User: The target is a prophage regulatory protein from an unclassified Nitrosomonas, possibly just one domain of it: MSLSTAVTPQHHQHTQPSERLLTIAEVAASVGFKSSSIYLKIQQGTFPKPLKIGTASRWRESEVQAWIKKQIQGGA
The starting antibody Fv is: VH: EVQLVESGGGLVQPGGSLRLSCAASGFTDYGLAFHWVRQAPGKGLEWVASIDTILSDTSYADSVKGRFTISADTSKNTAYLQMNSLRAEDTAVYYCARDVVDDDDDDYTLPYYWGQGTLVTVSS VL: DIQMTQSPSSLSASVGDRVTITCRASQSIDEGLAWYQQKPGKAPKLLIYSVSILESGVPSRFSGSRSGTDFTLTISSLQPEDFATYYCQQGYDYPLTFGQGTKVEIK

Folding the sequences together gives this model.
């Protein structure tokens, strides 16, 4: 299911508690890599792909956290 | 050093086809969008098409929809523009361009890298 | 679609003059605006992105600013090498759109 558009311009104050859409800067801070490394991992199929809103890229926080958990548990 | 080299331009009759290529080098192999921007003789810049190499999403100017197809081969770091049903108004220099990845903000598509262009002439 | 209205279409100025070029977006584009310089027979060159950030190697006489949907490129002291055509471009949403260009001629 796609969370593609409804939250960005009109609903910032009412984001569902269990899901946020992250910018590339927020993703980079969360995972400890530069944006260029994140995009390389996406190209290689080893990091979650973003959603597009206009020209902007956004990531579901839950997918980023799941990726982090997989790395911590030695998923390699 | 980052470079973009366009090729495939030439003279073609109306209704004909051409395939342009844009070979990128010096990039760190992360997925960036490719853009085609054209410039008719003595005229301004017109965006033609874009491909997001991560999502494989494509976008086209209304003037070329249904006639042009953008594609990419990420293993060769190359983009293509297949141009069919060419018209005289498609005569232009075709530039390839790519975005810069920016850690601070990535909400805008503002192409940084540009090739030198390849000329397409559609004339009988 | 977001239209970019650029003015003037051309201007002539002397070396040392302050030159101002404007673009107006038909709707909000936030900070999604770039300025390009193009010399005859050459590809466009990025000067300024995100309204006001100078690209590396661009002389400090170039600057960009915004007021709402009105955007301005300023050359504080025109030099002979600044003879070129300048374009604004919005990158906020597809289709990407350019202003019609401003040709700067040096007297």
Where do they meet?

Model: VH covers the helical surface around target S35, Y39 and I42 and reaches K49 and K52, while VL CDR3 meets the target's T55 loop. Numbering is sequential along each chain, and residues without a VH or VL label are the target's. All structures and binding effects here are computed, not measured.

User: What does L to I at position 55 of VH do? The leucine rests against K49 and K52.

Model: It is predicted to be harmless, with no real gain, so the starting design remains the running best. Isoleucine keeps both contacts and adds P50. Either side chain probably suits the lysines' nonpolar stems.

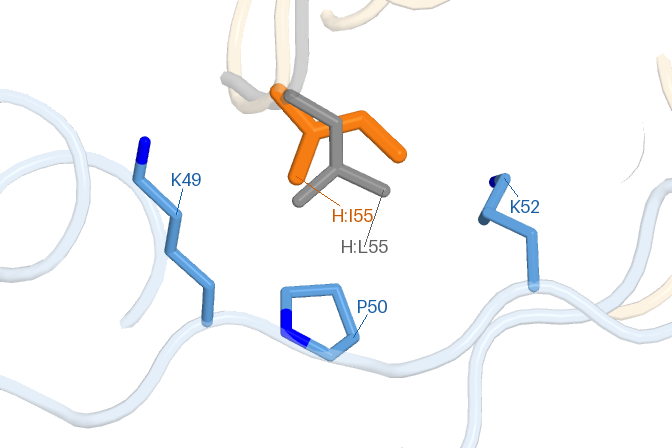
VH L to I at position 55 beside K49, P50 and K52, with the old side chain gray, the new orange and the target blue. Throughout, dashed lines are the polar contacts of just the one model drawn; the text counts only contacts that most of the models share.

User: What about I to E at position 54 and D to T at position 103, both in VH? I54 contacts Y39 and I42 and hydrogen-bonds to K49 through its backbone; D103 hydrogen-bonds to S35.

Model: The pair is predicted to be harmful, and no reliable pose emerges. A charge against nonpolar surface could be responsible, as could losing the aspartate's bonds.

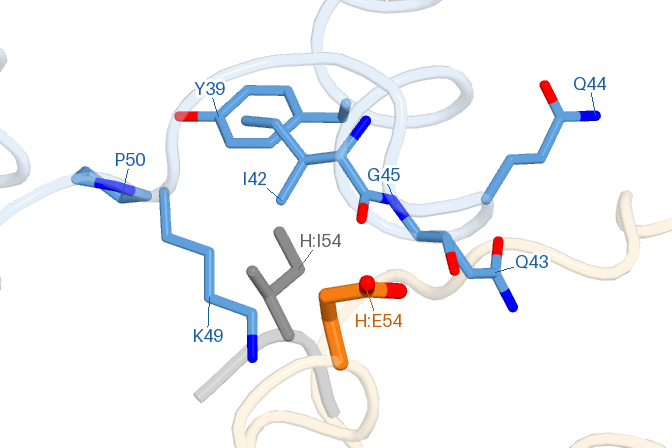
VH I to E at position 54, overlaid on the earlier pose near Y39, I42 and K49.

User: And G to D at position 91 of VL, whose backbone bonds to T55?

Model: This is computed to be favorable and becomes the running best. The backbone bond stays. VH D103 trades a bond to the S35 side chain for bonds to S36, and VH D106 gains one to T23, while VH D107 loses one to T55. The new side chain adds no contact, so its effect may be indirect.

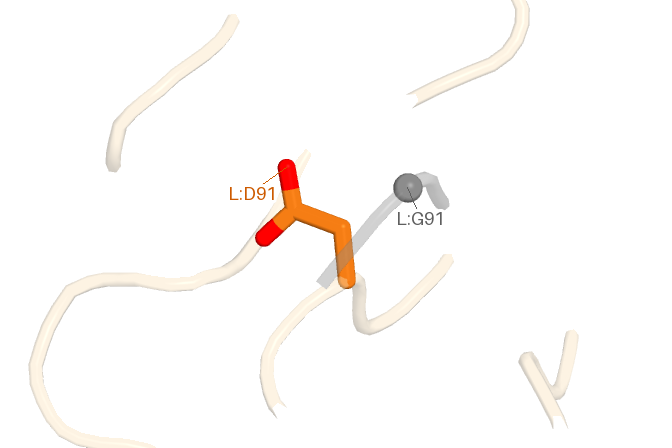
VL G to D at position 91, with no target residue close enough to draw.

User: Suppose VL takes D to Q at position 91, D to E at position 93 and Y to D at position 94. D91 bonds to T55, D93 grazes G54 and T55, and Y94 lies against T55.

Model: That candidate is predicted to be very harmful, leaving no trustworthy pose. Losing the ring against T55 is one plausible cause among three.

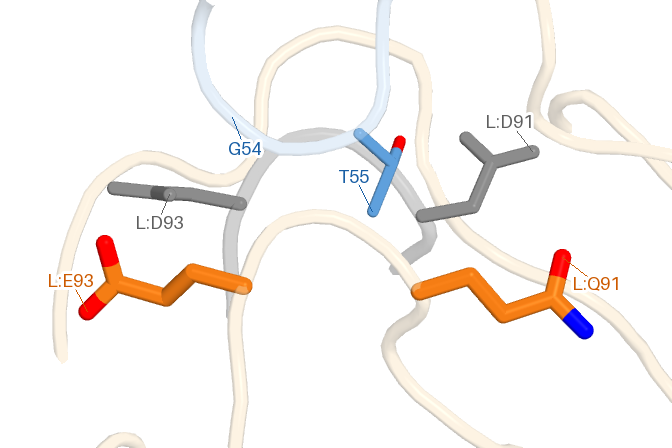
VL D to Q at position 91 and D to E at position 93, near G54 and T55.

User: How does A to P at position 33 of VH fare? The alanine has no stable target contact.

Model: It is computed to be unfavorable. Proline makes no contact either. VH L32 and I54 gain contacts, but VH D103, D106 and D107 each lose a hydrogen bond, suggesting that CDR3 settles less well.

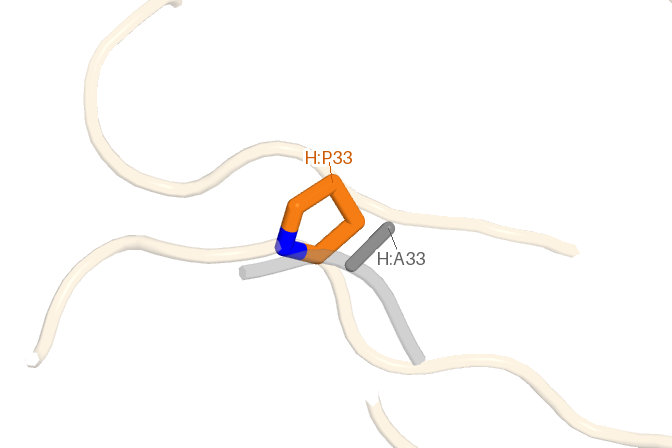
VH A to P at position 33, with no target residue in drawing range.

User: What of Y to G at position 92 of VL, which holds T55 through backbone hydrogen bonds?

Model: The mutation is predicted to be harmful. Those bonds survive, so contacts do not explain it. Glycine may leave the loop too flexible.

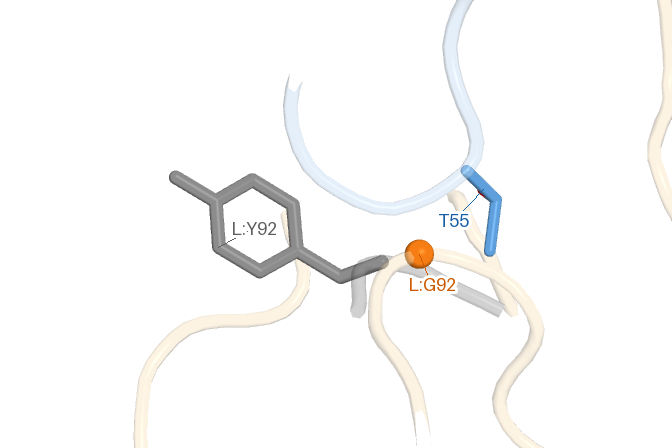
VL Y to G at position 92, beside T55.

User: Take D to S at position 29, L to I at position 55 and P to L at position 111, all in VH. Only L55 steadily touches the target, at K49, P50 and K52.

Model: Together they are predicted to be helpful, and all three enter the running best. VH S29 meets S36, VH I55 contacts K49 and K52, and VH L111 has no stable contact. VH L32 gains Y39, though VH D106 and D107 lose contacts. The isoleucine was neutral alone, which hints at the other two without separating them.

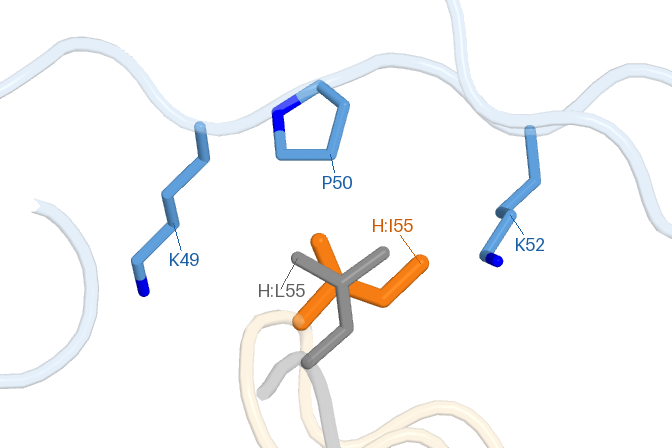
VH L to I at position 55, with K49, P50 and K52.

User: And Y to F at position 30 of VH? The tyrosine currently leans on Q43.

Model: The swap is computed to be unfavorable. Phenylalanine touches S36, Y39 and Q43, but VH I54 loses Y39. The hydroxyl may help position the ring at this partly polar surface.

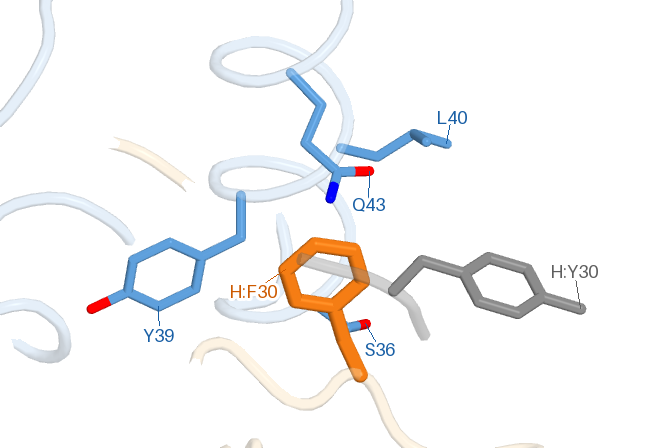
VH Y to F at position 30 near S36, Y39, L40 and Q43, with the old binder overlaid on the new pose.

User: What if VH combines A to P at position 33 with D to I at position 57? Neither residue has a stable target contact.

Model: The combination is computed to be favorable and carries forward as the running best. Neither new residue makes steady contact. VH I55 shifts from K49 to P50, and VH D52 loses its packing against K52, which hardly explains the gain. Proline alone hurt an earlier design, so its effect may depend on its surroundings.

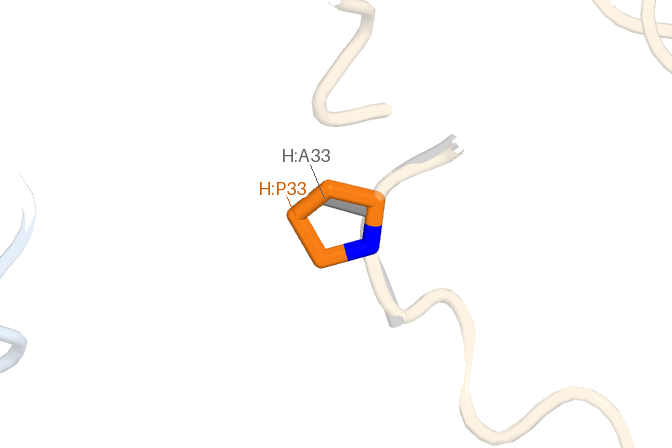
VH A to P at position 33, with no target residue near enough to show.

User: How about S to F at position 29 of VH with D to R at position 91 of VL? The serine now lacks steady contact, and the aspartate's backbone bonds to T55.

Model: They are predicted to be strongly harmful. VH F29 reaches S36 and VL R91 keeps the bond, but VH Y30 loses L40. The new ring may crowd its neighbor, or the charge reversal may suit this lysine-bearing site poorly.

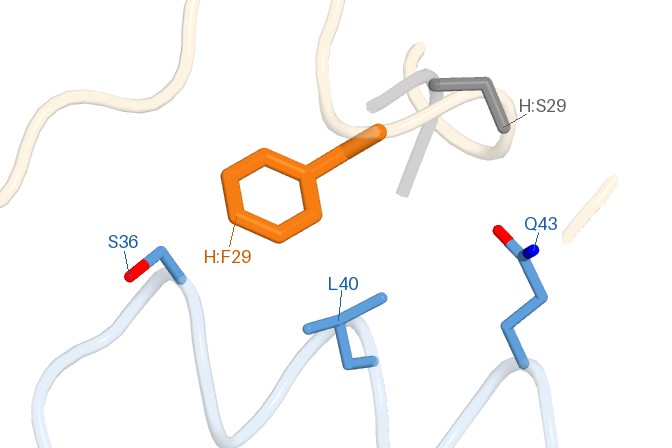
VH S to F at position 29, near S36, L40 and Q43.

User: What happens with L to W at position 110 of VH, which sits against T55?

Model: It is computed to be highly unfavorable. Tryptophan still touches T55, and the VH G31 backbone gains a bond to Q43. The ring is probably too bulky for this spot.

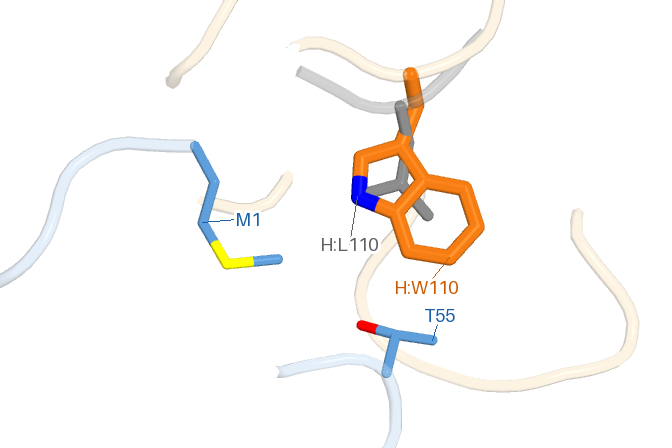
VH L to W at position 110, with M1 and T55.

User: Consider Y to H at position 30, L to P at position 32 and L to I at position 110 in VH. Y30 now covers S36, Y39 and L40, L32 touches Y39, and L110 touches T55.

Model: This set is predicted to be very harmful, and the model finds no dependable pose. It may disturb the packing around both Y39 and T55, but no single mutation can be blamed.

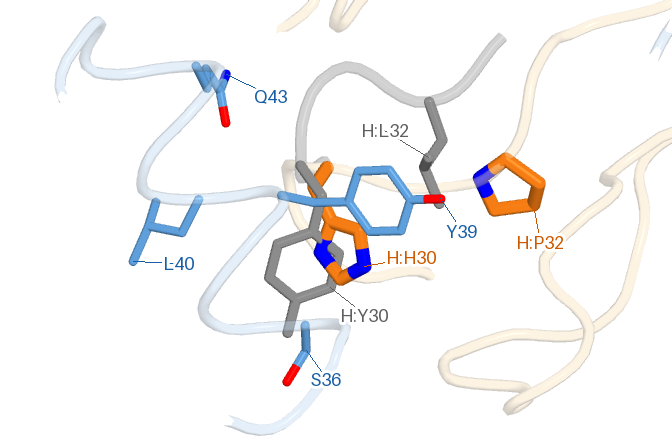
VH Y to H at position 30 and L to P at position 32, near S36, Y39, L40 and Q43.

User: And D to P at position 105 of VH, where there is no stable target contact?

Model: That is predicted to be helpful and joins the running best. Proline makes no steady contact itself, but the backbones of VH D102 and D103 gain bonds to S35 and K34 respectively, and VH D106 settles against K34. Proline likely steadies a loop shape that fits there.

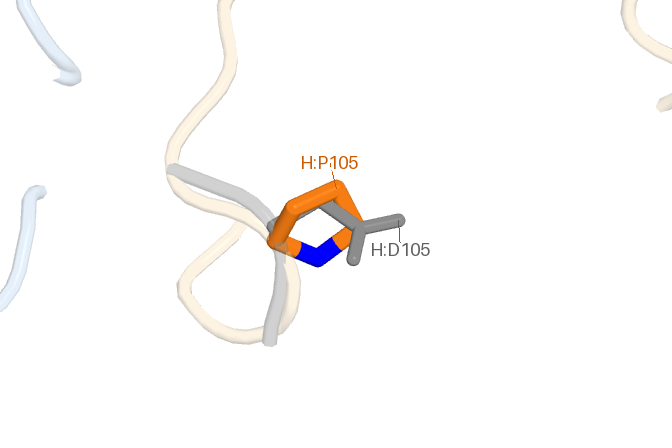
VH D to P at position 105, with no target residue close enough to appear.

User: What about Y to R at position 108 of VH with Y to D at position 94 of VL? The rings meet Y39 and T55 respectively.

Model: The pair is computed to be strongly unfavorable, with no credible pose. Both swaps put a charge where a ring packed. Both candidates carrying VL D94 lose their pose, though neither isolates it.

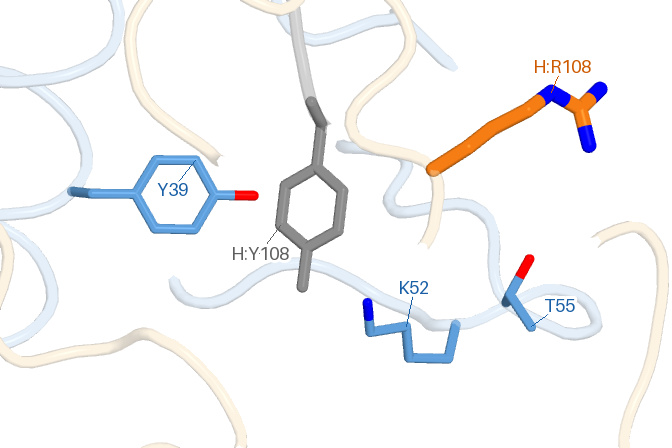
VH Y to R at position 108, overlaid on the earlier pose with Y39, K52 and T55.

User: How does L to F at position 96 of VL do? The leucine only brushes T55.

Model: It is predicted to be very harmful, and the pose becomes uncertain. As with tryptophan at VH 110, there may be too little room near T55.

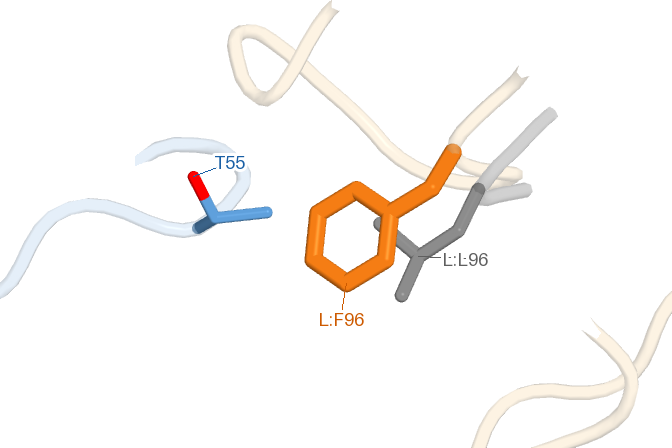
VL L to F at position 96, beside T55.

User: And Y to S at position 30, D to E at position 103 and D to S at position 104 in VH? Y30 covers S36, Y39 and L40, D103 bonds to K34, S35 and S36, and D104 grazes K34.

Model: These are computed to be highly unfavorable. VH S30 bonds to Q43, but VH E103 only skims K34 and VH S104 only skims S35. VH D102 and D106 also lose contacts. Losing the ring's packing and the aspartate's bonds probably both matter.

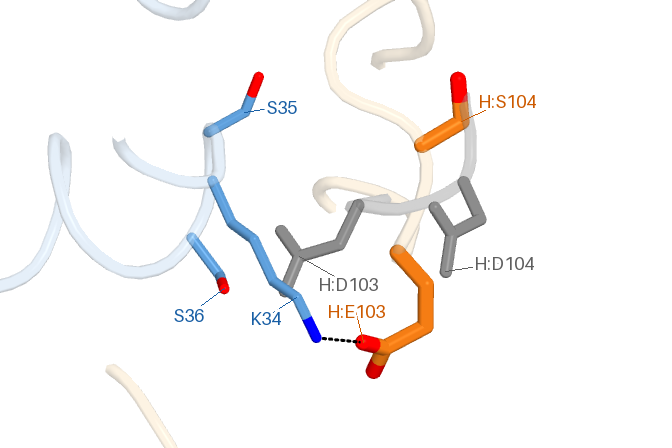
VH D to E at position 103 and D to S at position 104, near K34, S35 and S36.

User: Which design comes out best, and what does this target want?

Model: The best is the candidate that adds proline at VH 105, and it is predicted to bind far better than the start, with a confident pose. It carries VH S29, P33, I55, I57, P105 and L111, plus VL D91: VH: EVQLVESGGGLVQPGGSLRLSCAASGFTSYGLPFHWVRQAPGKGLEWVASIDTIISITSYADSVKGRFTISADTSKNTAYLQMNSLRAEDTAVYYCARDVVDDDPDDYTLLYYWGQGTLVTVSS VL: DIQMTQSPSSLSASVGDRVTITCRASQSIDEGLAWYQQKPGKAPKLLIYSVSILESGVPSRFSGSRSGTDFTLTISSLQPEDFATYYCQQDYDYPLTFGQGTKVEIK

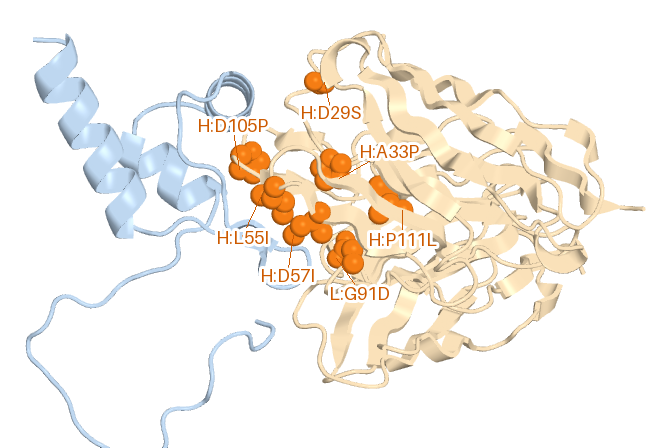
The whole final complex, target pale blue and binder pale orange, with side chains that differ from the start as orange spheres.

The predictions favor aromatic and nonpolar side chains around Y39: tyrosine at VH 30 and 108, plus VH L32, I54 and V101. Leucine or isoleucine at VH 55 suits P50 and K52. Aspartates supply the polar grip, with VH D52 and D106 forming salt bridges to K52 and K34, and VH D103 bonding along K34 to S36. T55 takes backbone bonds from VL D91 and Y92 and packing from VL Y94 and VH L110.

They also favor changes with little direct contact, such as VH P105, that may shape the loops. They disfavor larger rings at VH 110 and VL 96, glycine at VL 92 and removing the hydroxyl of VH Y30. Less certainly, since those mutations come in groups, they argue against replacing VH D103 or putting charges where nonpolar side chains pack.